The target was a rhodanese-like domain-containing protein from Clostridioides difficile.

Target sequence: MSVIKIEKALKLDKVIFVDVRTEGEYEEDHILNAINMPLFKNNEHNDVGTIYKMQGKHEAIQKGFDYVSYKLKDIYLQAAELALNYDNIVIYCARGGMRSGSIVNLLYH

Starting minibinder sequence: MKEWYFLEGYGEEEEEDEFEDIIDAFAYGLAKVLPELFKEFKKGKGNEEKILKKLEKMLKFYILKFFKNQ

This is the structural model for those sequences.
């Protein structure tokens, strides 16, 4: 697994972008042609955020893992299907860096 | 051969957001683990339970590693 910059990722052949953000974040904006495979649904993301503010980082990580653990099989099966159909799989979650082309252009300066 | 990437996130250059760091750690962990598990699946190992247990263990490891490499 490699870390890749958006400009290089956009030039890959047979590429699929996988947005692992919430369904709400994906609907608001996303990389063109990306699919959504949320690690946290809207309510789960909000719950983890509340736990972070009320209880702290450690408790938020524990709760986050609990939410992700019960969906690991589905995540694995979806990822396996993508690997059958695409040569390059690019996973992303960075909201600020991925919201618009303006932010992308700024990051490559 | 399949290539797996994690897209570099750096749009929030000035603002540190510990909660978003937690979310990014899960995404990073997933991106590290899935290629390894796909390789094991292709070897015809049908023990789904062991594969999922390994996924959980590796995910925890890489999440913690993400925070240590900040």
């Amino acid at each position: 697994m490699s870390v890749i910059k958006i400009e290089k990722a956009l030039k890959l052949d047979k590429v699929i972008f996988v947005d692992v953000r919430t369904e709400g974040e994906y609907e608001e904006d996303h990389i063109l042609n990306a699919i959504n495979m949320p690690l946290f649904k809207n309510n789960e993301h909000n719950d983890v955020g509340t736990i972070y503010k009320m209880q702290g980082k450690h408790e938020a990580i524990q709760k986050g893992f609990d939410y992700v653990s019960y969906k690991l099989k589905d995540i694995y099966l979806q990822a396996a299907e993508l690997a059958l159909n695409y040569d390059n799989i690019v996973i992303y979650c960075a909201r600020g860096g991925m919201r618009s082309g303006s932010i992308v252009n700024l990051l490559y300066h | 051969m399949k290539e797996w990437y994690f897209l570099e996130g750096y749009g929030e250059e000035e603002e540190e957001d510990e909660f978003e760091d937690i979310i990014d750690a899960f995404a990073y962990g997933l991106a590290k683990v899935l290629p390894e598990l796909f390789k094991e699946f292709k070897k015809g190992k049908g023990n789904e339970e062991k594969i999922l247990k390994k996924l959980e263990k590796m995910l925890k490891f890489y999440i913690l590693k993400f925070f240590k490499n900040q």

All structures and binding outcomes here were computed rather than measured.

## Mutant 1: Glu3Ile/Tyr5Leu

In the binder's strand, Glu3 made backbone hydrogen bonds with target Asp87 and Ile89. Tyr5 made them with target Ile89 and Ile91 while touching Ser2, Ile4, Leu12, Asn88 and Val90. The Glu3Ile/Tyr5Leu variant was predicted to keep its affinity, and the starting sequence remained the working design.

The pose shifted: Ile3 paired with target Ser2, and Leu5 with Ser2 and Ile4. One backbone pairing apparently substituted for another.

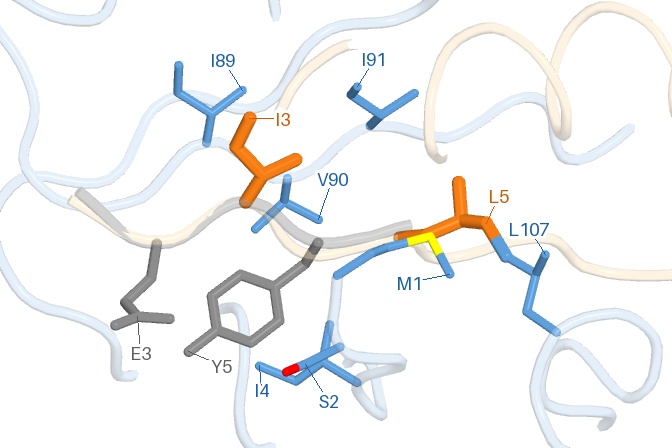
Glu3Ile/Tyr5Leu near target Ser2, Ile4, Ile89 and Ile91, with old side chains gray, new ones orange and target residues blue. Only one of the repeated predictions is pictured each time, with dashes for its possible hydrogen bonds; the description keeps to bonds found in a majority of the models.

## Mutant 2: Glu3Met/Glu18Asp

Glu3 paired with target Asp87 and Ile89, and Glu18, in the first helix, hydrogen-bonded to target Tyr52. In the prediction, Glu3Met/Glu18Asp left the interaction with the target alone, and it was set aside.

Met3 kept the backbone pairing. The shorter Asp18 still touched Tyr52 but lost the hydrogen bond, suggesting that this bond contributed little.

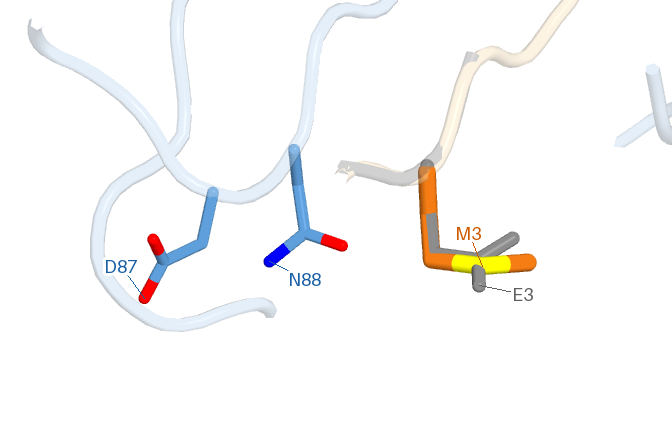
Glu3Met beside target Asp87 and Asn88.

## Mutant 3: Tyr10Ala/Lys60Tyr

Loop residue Tyr10 grazed target Ile6, and Lys60, in the second helix, lay against target Phe65. Once Tyr10Ala/Lys60Tyr was introduced, the modelled binding became neither tighter nor weaker, and neither mutation was kept.

Ala10 brushed target Gly96, while Tyr60 stayed on Phe65 and hydrogen-bonded to target Gln62. Binder Ile51 left target Tyr76, so small gains and losses may have cancelled.

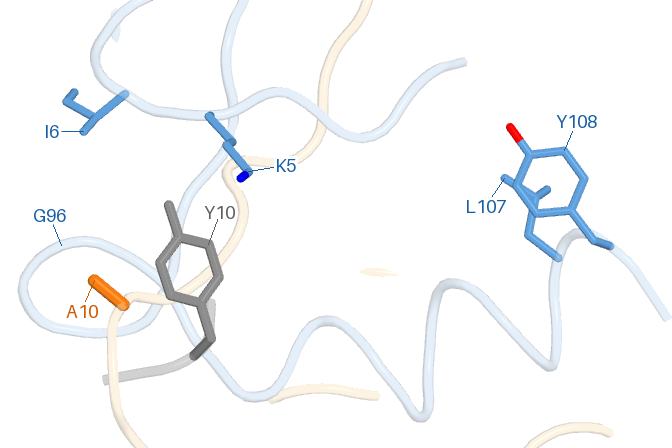
Tyr10Ala with target Lys5, Ile6 and Gly96.

## Mutant 4: Gly11Pro/Leu59Phe

Loop residue Gly11 skimmed target Gly96, and Leu59, in the second helix, just reached target Phe65, Val68 and Leu72. Gly11Pro/Leu59Phe seemed to leave predicted affinity intact and was not adopted.

Pro11 had no lasting contact, while the larger Phe59 settled onto that hydrophobic patch. Any benefit was perhaps offset as binder Ile51 and Glu56 lost touch with target Tyr76 and Leu72, respectively.

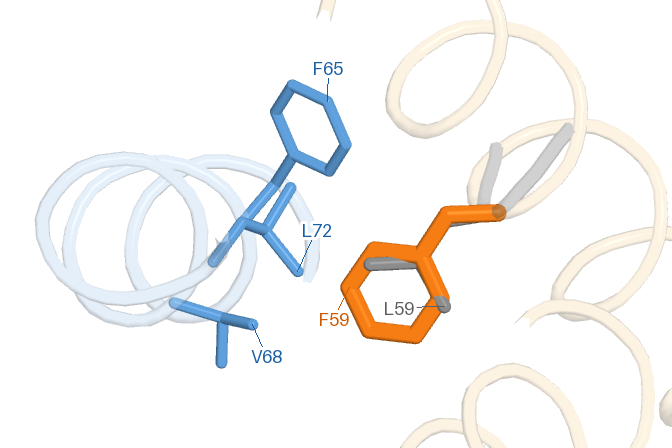
Leu59Phe with target Phe65, Val68 and Leu72.

## Mutant 5: Lys2Pro/Ile23Met

Lys2, just before the strand, formed a salt bridge with target Asp87 and hydrogen bonds to the backbone of Ala83 and Tyr86. Ile23, in the first helix, rested on target Phe40 and His45. The Lys2Pro/Ile23Met variant gained predicted affinity and became the working design.

Pro2 traded the polar bonds for packing against target Ala83, Asp87 and Ile89, and Met23 stayed on Phe40. Proline may have steadied the start of the strand, or flexible methionine may have fitted better; their effects could not be separated.

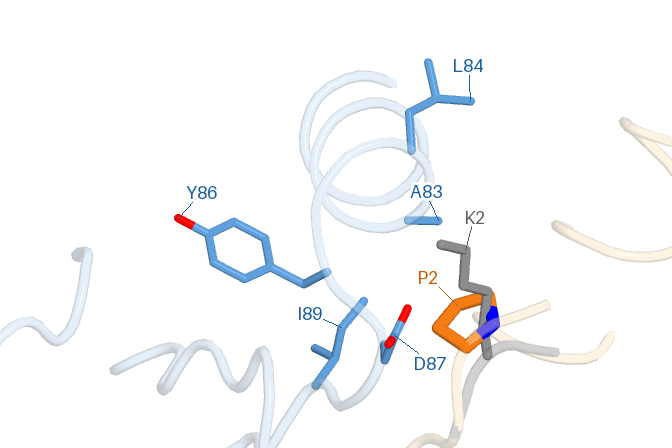
Lys2Pro among target Ala83, Tyr86, Asp87 and Ile89.

## Mutant 6: Tyr10Asp/Leu59Met

Tyr10 now contacted target Ile6, Gly97 and Ile103, and Leu59 leaned on target Phe65. Tyr10Asp/Leu59Met left the computed interaction essentially unchanged and was dropped.

Asp10 only grazed target Ser100 and Gly101. Met59 moved to target Val68, while binder Ile63 took up Phe65. As with alanine earlier, the aromatic ring at position 10 appeared dispensable.

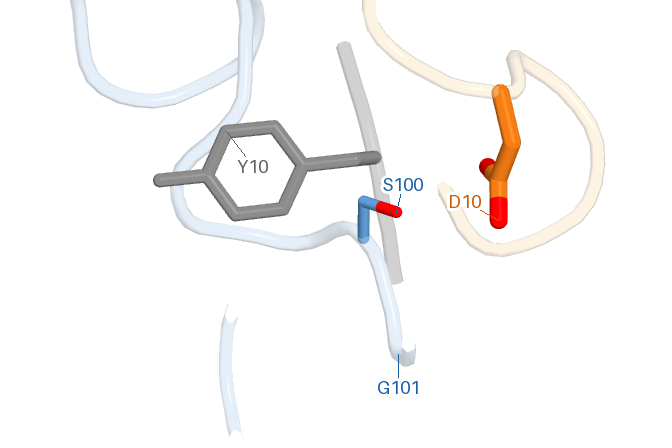
Tyr10Asp near target Ser100 and Gly101, with the old binder laid onto the new pose.

## Mutant 7: Leu59Lys

Leu59 sat against target Phe65. With Leu59Lys introduced, the binder was expected to hold neither more nor less tightly, so leucine stayed.

Lys59 made only glancing contact with target Phe65 and Ser69, but binder Tyr62 and Ile63 closed onto Phe65. Such compensation may explain why even a charged residue was tolerated here.

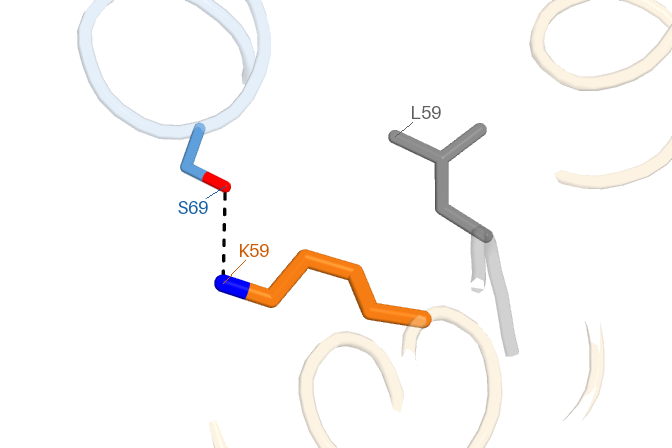
Leu59Lys near target Ser69, with the old binder superimposed on the new pose.

## Mutant 8: Leu55Gly

Leu55, in the second helix, lay against target Leu72. Leu55Gly seemed to enhance predicted affinity and joined the working design.

Gly55 hardly reached Leu72, but the first helix gained contacts: binder Leu34 and Phe38 met target Tyr76, and binder Leu37 met Leu72. Glycine usually destabilizes a helix, yet removing bulk here probably let the neighboring helix sit closer to the target.

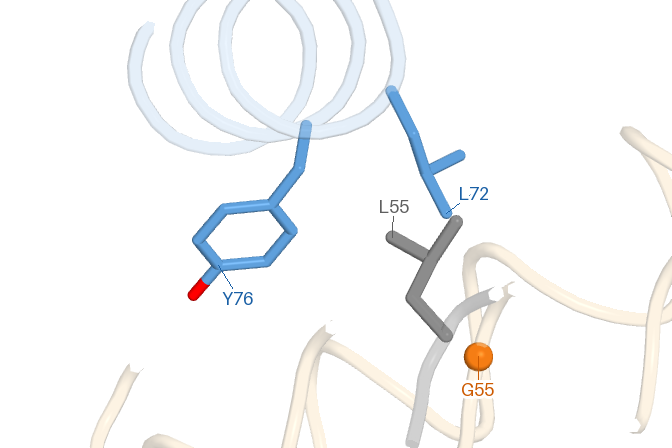
Leu55Gly opposite target Leu72 and Tyr76.

## Mutant 9: Glu3Gln/Gln70Asn

Glu3 bonded through its backbone to target Asp87 and Ile89, and the terminal Gln70 had no stable partner. The Glu3Gln/Gln70Asn variant kept its computed affinity and was not carried forward.

Gln3 preserved the pairing and Asn70 remained free. Position 3 evidently worked through its main chain, which would explain its tolerance of different side chains.

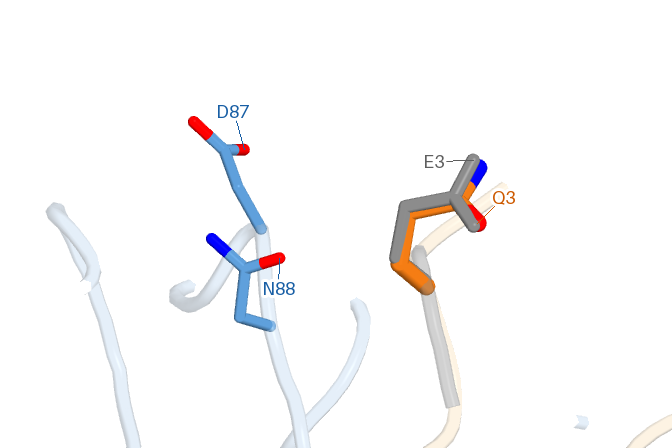
Glu3Gln beside target Asp87 and Asn88.

## Mutant 10: Glu13Asn/Glu20His

Loop residue Glu13 made no consistent contact. Glu20, in the first helix, formed a salt bridge with target Arg95 but also lay near target Glu25. Glu13Asn/Glu20His was predicted to leave the interaction alone and was set aside.

Asn13 brushed target Arg95, Gly96 and Gly97, and His20 rested on Arg95. Losing an attraction and a repulsion together may have balanced out.

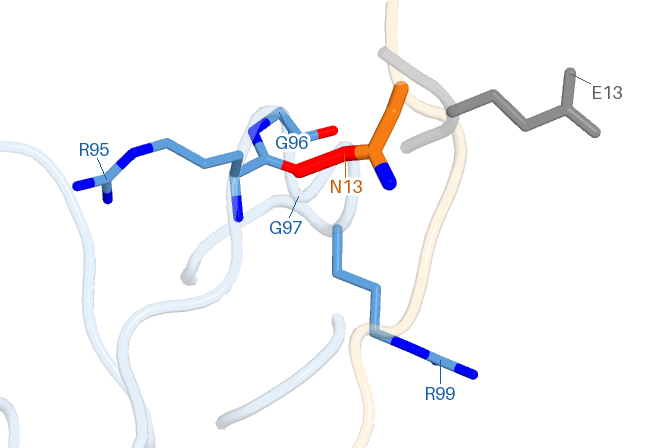
Glu13Asn near target Arg95, Gly96, Gly97 and Arg99.

## Mutant 11: Met23Gln/Phe66Met

Met23 touched target Phe40 and His45, while Phe66, late in the second helix, had no regular partner. Once Met23Gln/Phe66Met was in place, predicted binding was neither tighter nor weaker, and the working design stood.

Gln23 turned to target Arg21 and hydrogen-bonded to Glu25, and Met66 reached target Ile103 and Leu106. Binder Glu18 and Phe19 lost interactions with target Tyr52, possibly offsetting these additions.

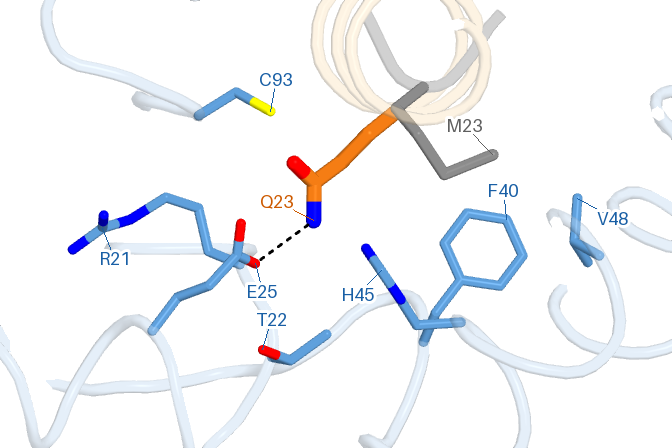
Met23Gln among target Arg21, Glu25, Phe40 and His45.

## Mutant 12: Ala31Tyr/Phe66Tyr

Ala31, in the first helix, nestled against target Met1 and Ile91, and Phe66 was unengaged. Ala31Tyr/Phe66Tyr appeared to leave modelled affinity intact and was not kept.

Tyr31 retained Met1 and exchanged Ile91 for a hydrogen bond to the backbone of target Ser2, plausibly an even trade. Tyr66 found no firm contact.

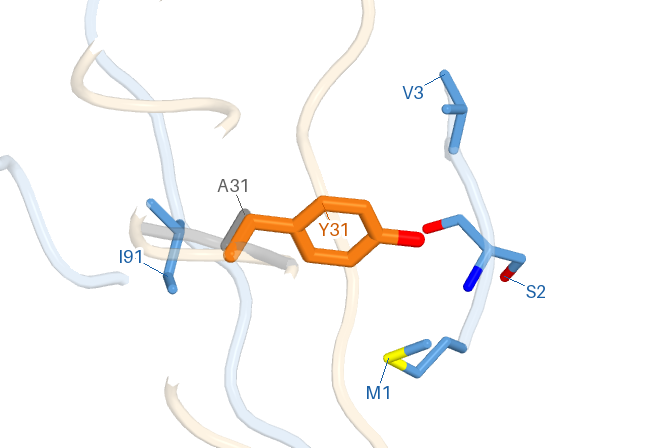
Ala31Tyr with target Met1, Ser2, Val3 and Ile91.

## Mutant 13: Leu7His/Lys32Pro

Strand residue Leu7 sat among target Ile4, Ile6, Val90 and Tyr92 and paired with the backbone of Ile91. Lys32, in the first helix, touched target Met1. The Leu7His/Lys32Pro variant lost predicted affinity and was discarded.

His7 kept most of those contacts and hydrogen-bonded to the Ile4 backbone, but stopped packing against Ile4 and Val90. Pro32 met target Tyr108, and binder Glu8 lost its backbone pairing with Ile4. A polar ring in a hydrophobic site, a proline within a helix, or both could have been responsible.

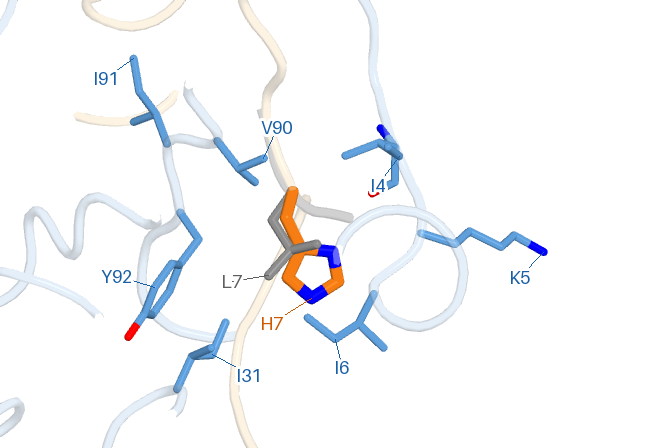
Leu7His among target Ile4, Ile6, Val90 and Tyr92.

## Mutant 14: Glu14Asp/Asn69Glu

Loop residue Glu14 grazed target Arg95, and Asn69, ending the second helix, had no settled contact. Glu14Asp/Asn69Glu left the modelled interaction much as it was and went no further.

Neither new residue engaged the target steadily, which probably explains the lack of effect.

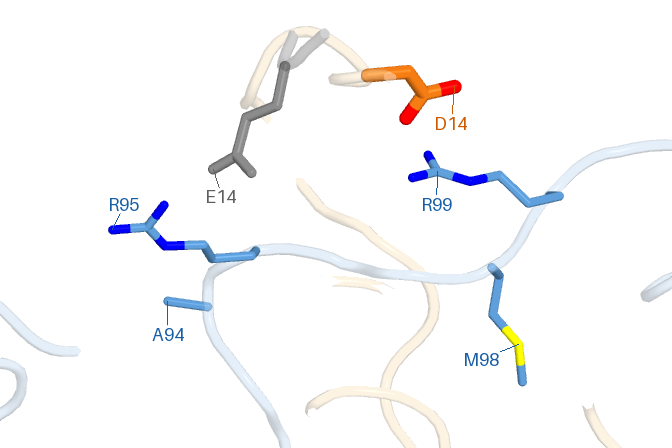
Glu14Asp near target Arg95, Met98 and Arg99.

## Mutant 15: Leu30Trp/Gln70Thr

Leu30, in the first helix, fitted against target Leu39 and Ile75, while Gln70 was free. Once Leu30Trp/Gln70Thr was introduced, the design became a weaker predicted binder, and the pair was rejected.

Trp30 kept both contacts and added target Leu72, but binder Leu34 lost Ile75. Thr70 only skimmed target Ser102. Crowding by the large indole seemed the likelier cause, though neither mutation was tested alone.

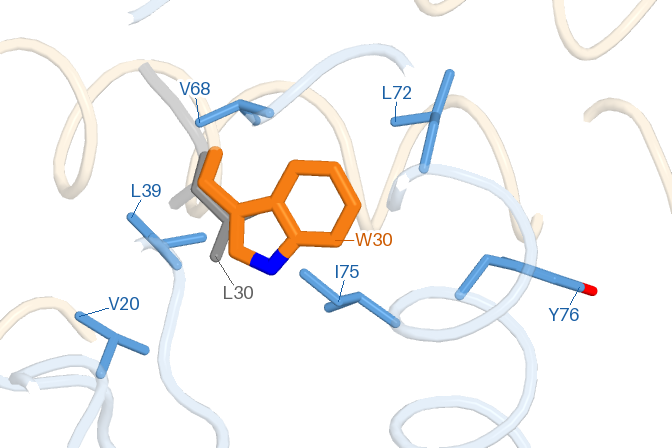
Leu30Trp among target Leu39, Leu72 and Ile75.

## Mutant 16: Met23Ile/Gly55Leu

Both mutations restored starting residues. Met23 lay on target Phe40 and His45, and Gly55 scarcely reached target Leu72. Met23Ile/Gly55Leu seemed to diminish computed affinity, so Met23 and Gly55 stayed.

Ile23 held the same partners, and Leu55 only brushed target Leu72 and Tyr76. Binder Trp4, Phe26 and Leu34 lost contact with target Ala79, Ile61 and Ile75, respectively. This fitted the earlier inference that bulk at position 55 hindered packing elsewhere, although position 23 may have contributed.

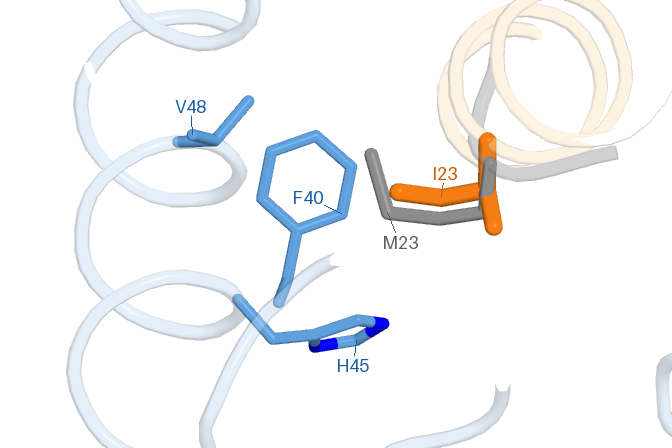
Met23Ile with target Phe40, His45 and Val48.

## Mutant 17: Glu14Val/Asp24Ile

Glu14 lightly touched target Arg95, and Asp24, in the first helix, rested against it. Glu14Val/Asp24Ile strengthened the predicted interaction with the target and entered the working design.

Val14 formed a backbone hydrogen bond with target Met98 and lay along Arg99, while Ile24 contacted target Cys93 and Arg99. Neither acid had formed a salt bridge, so nonpolar packing against cysteine and arginine's aliphatic stem may have suited this loop better. The gain could be assigned only to the pair.

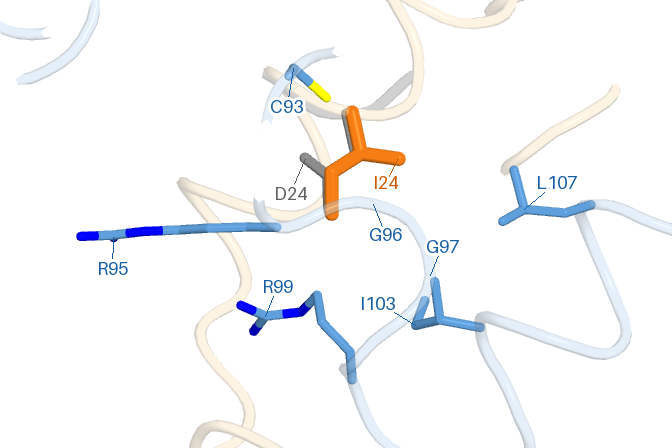
Asp24Ile among target Cys93, Arg95 and Arg99.

## The resulting design

The best design carried Lys2Pro/Glu14Val/Ile23Met/Asp24Ile/Leu55Gly. It was predicted to bind far better than the starting sequence, with a confidently modelled interface.

Final sequence: MPEWYFLEGYGEEVEEDEFEDIMIAFAYGLAKVLPELFKEFKKGKGNEEKILKKGEKMLKFYILKFFKNQ

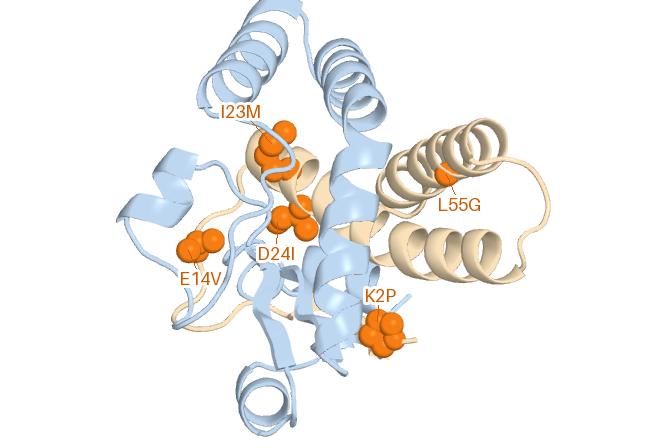
The whole final complex, with the target pale blue, the binder pale orange and side chains that differ from the start as orange spheres.

## What this target wanted

The predictions favored a binder strand, positions 3 to 7, paired by backbone bonds with target Ser2 and Ile4 on one side and Ile89 and Ile91 on the other. Binder Trp4, Tyr5, Phe6 and Leu7 supplied aromatic and aliphatic packing. The first helix added a hydrophobic face, with Phe19, Ile22, Phe26, Leu30, Leu34, Leu37 and Phe38 covering target residues including Tyr52, Phe65, Ile75 and Tyr76. Most of these positions were never mutated, so their importance was inferred from contacts.

The clearest modelled preference was for glycine over leucine at binder position 55. Proline at 2 with methionine at 23 was favored as a pair, as were branched nonpolar residues at 14 and 24, facing the target loop from Cys93 to Arg99. Binder positions 3, 10, 59 and 66 tolerated varied side chains without benefit, and a new hydrogen bond did not guarantee a gain.

The predictions disfavored leucine at 55, histidine at 7 combined with proline at 32, and tryptophan at 30 combined with threonine at 70. Those results suggested keeping position 7 nonpolar, position 30 moderate in size and the middle of the first helix free of added prolines.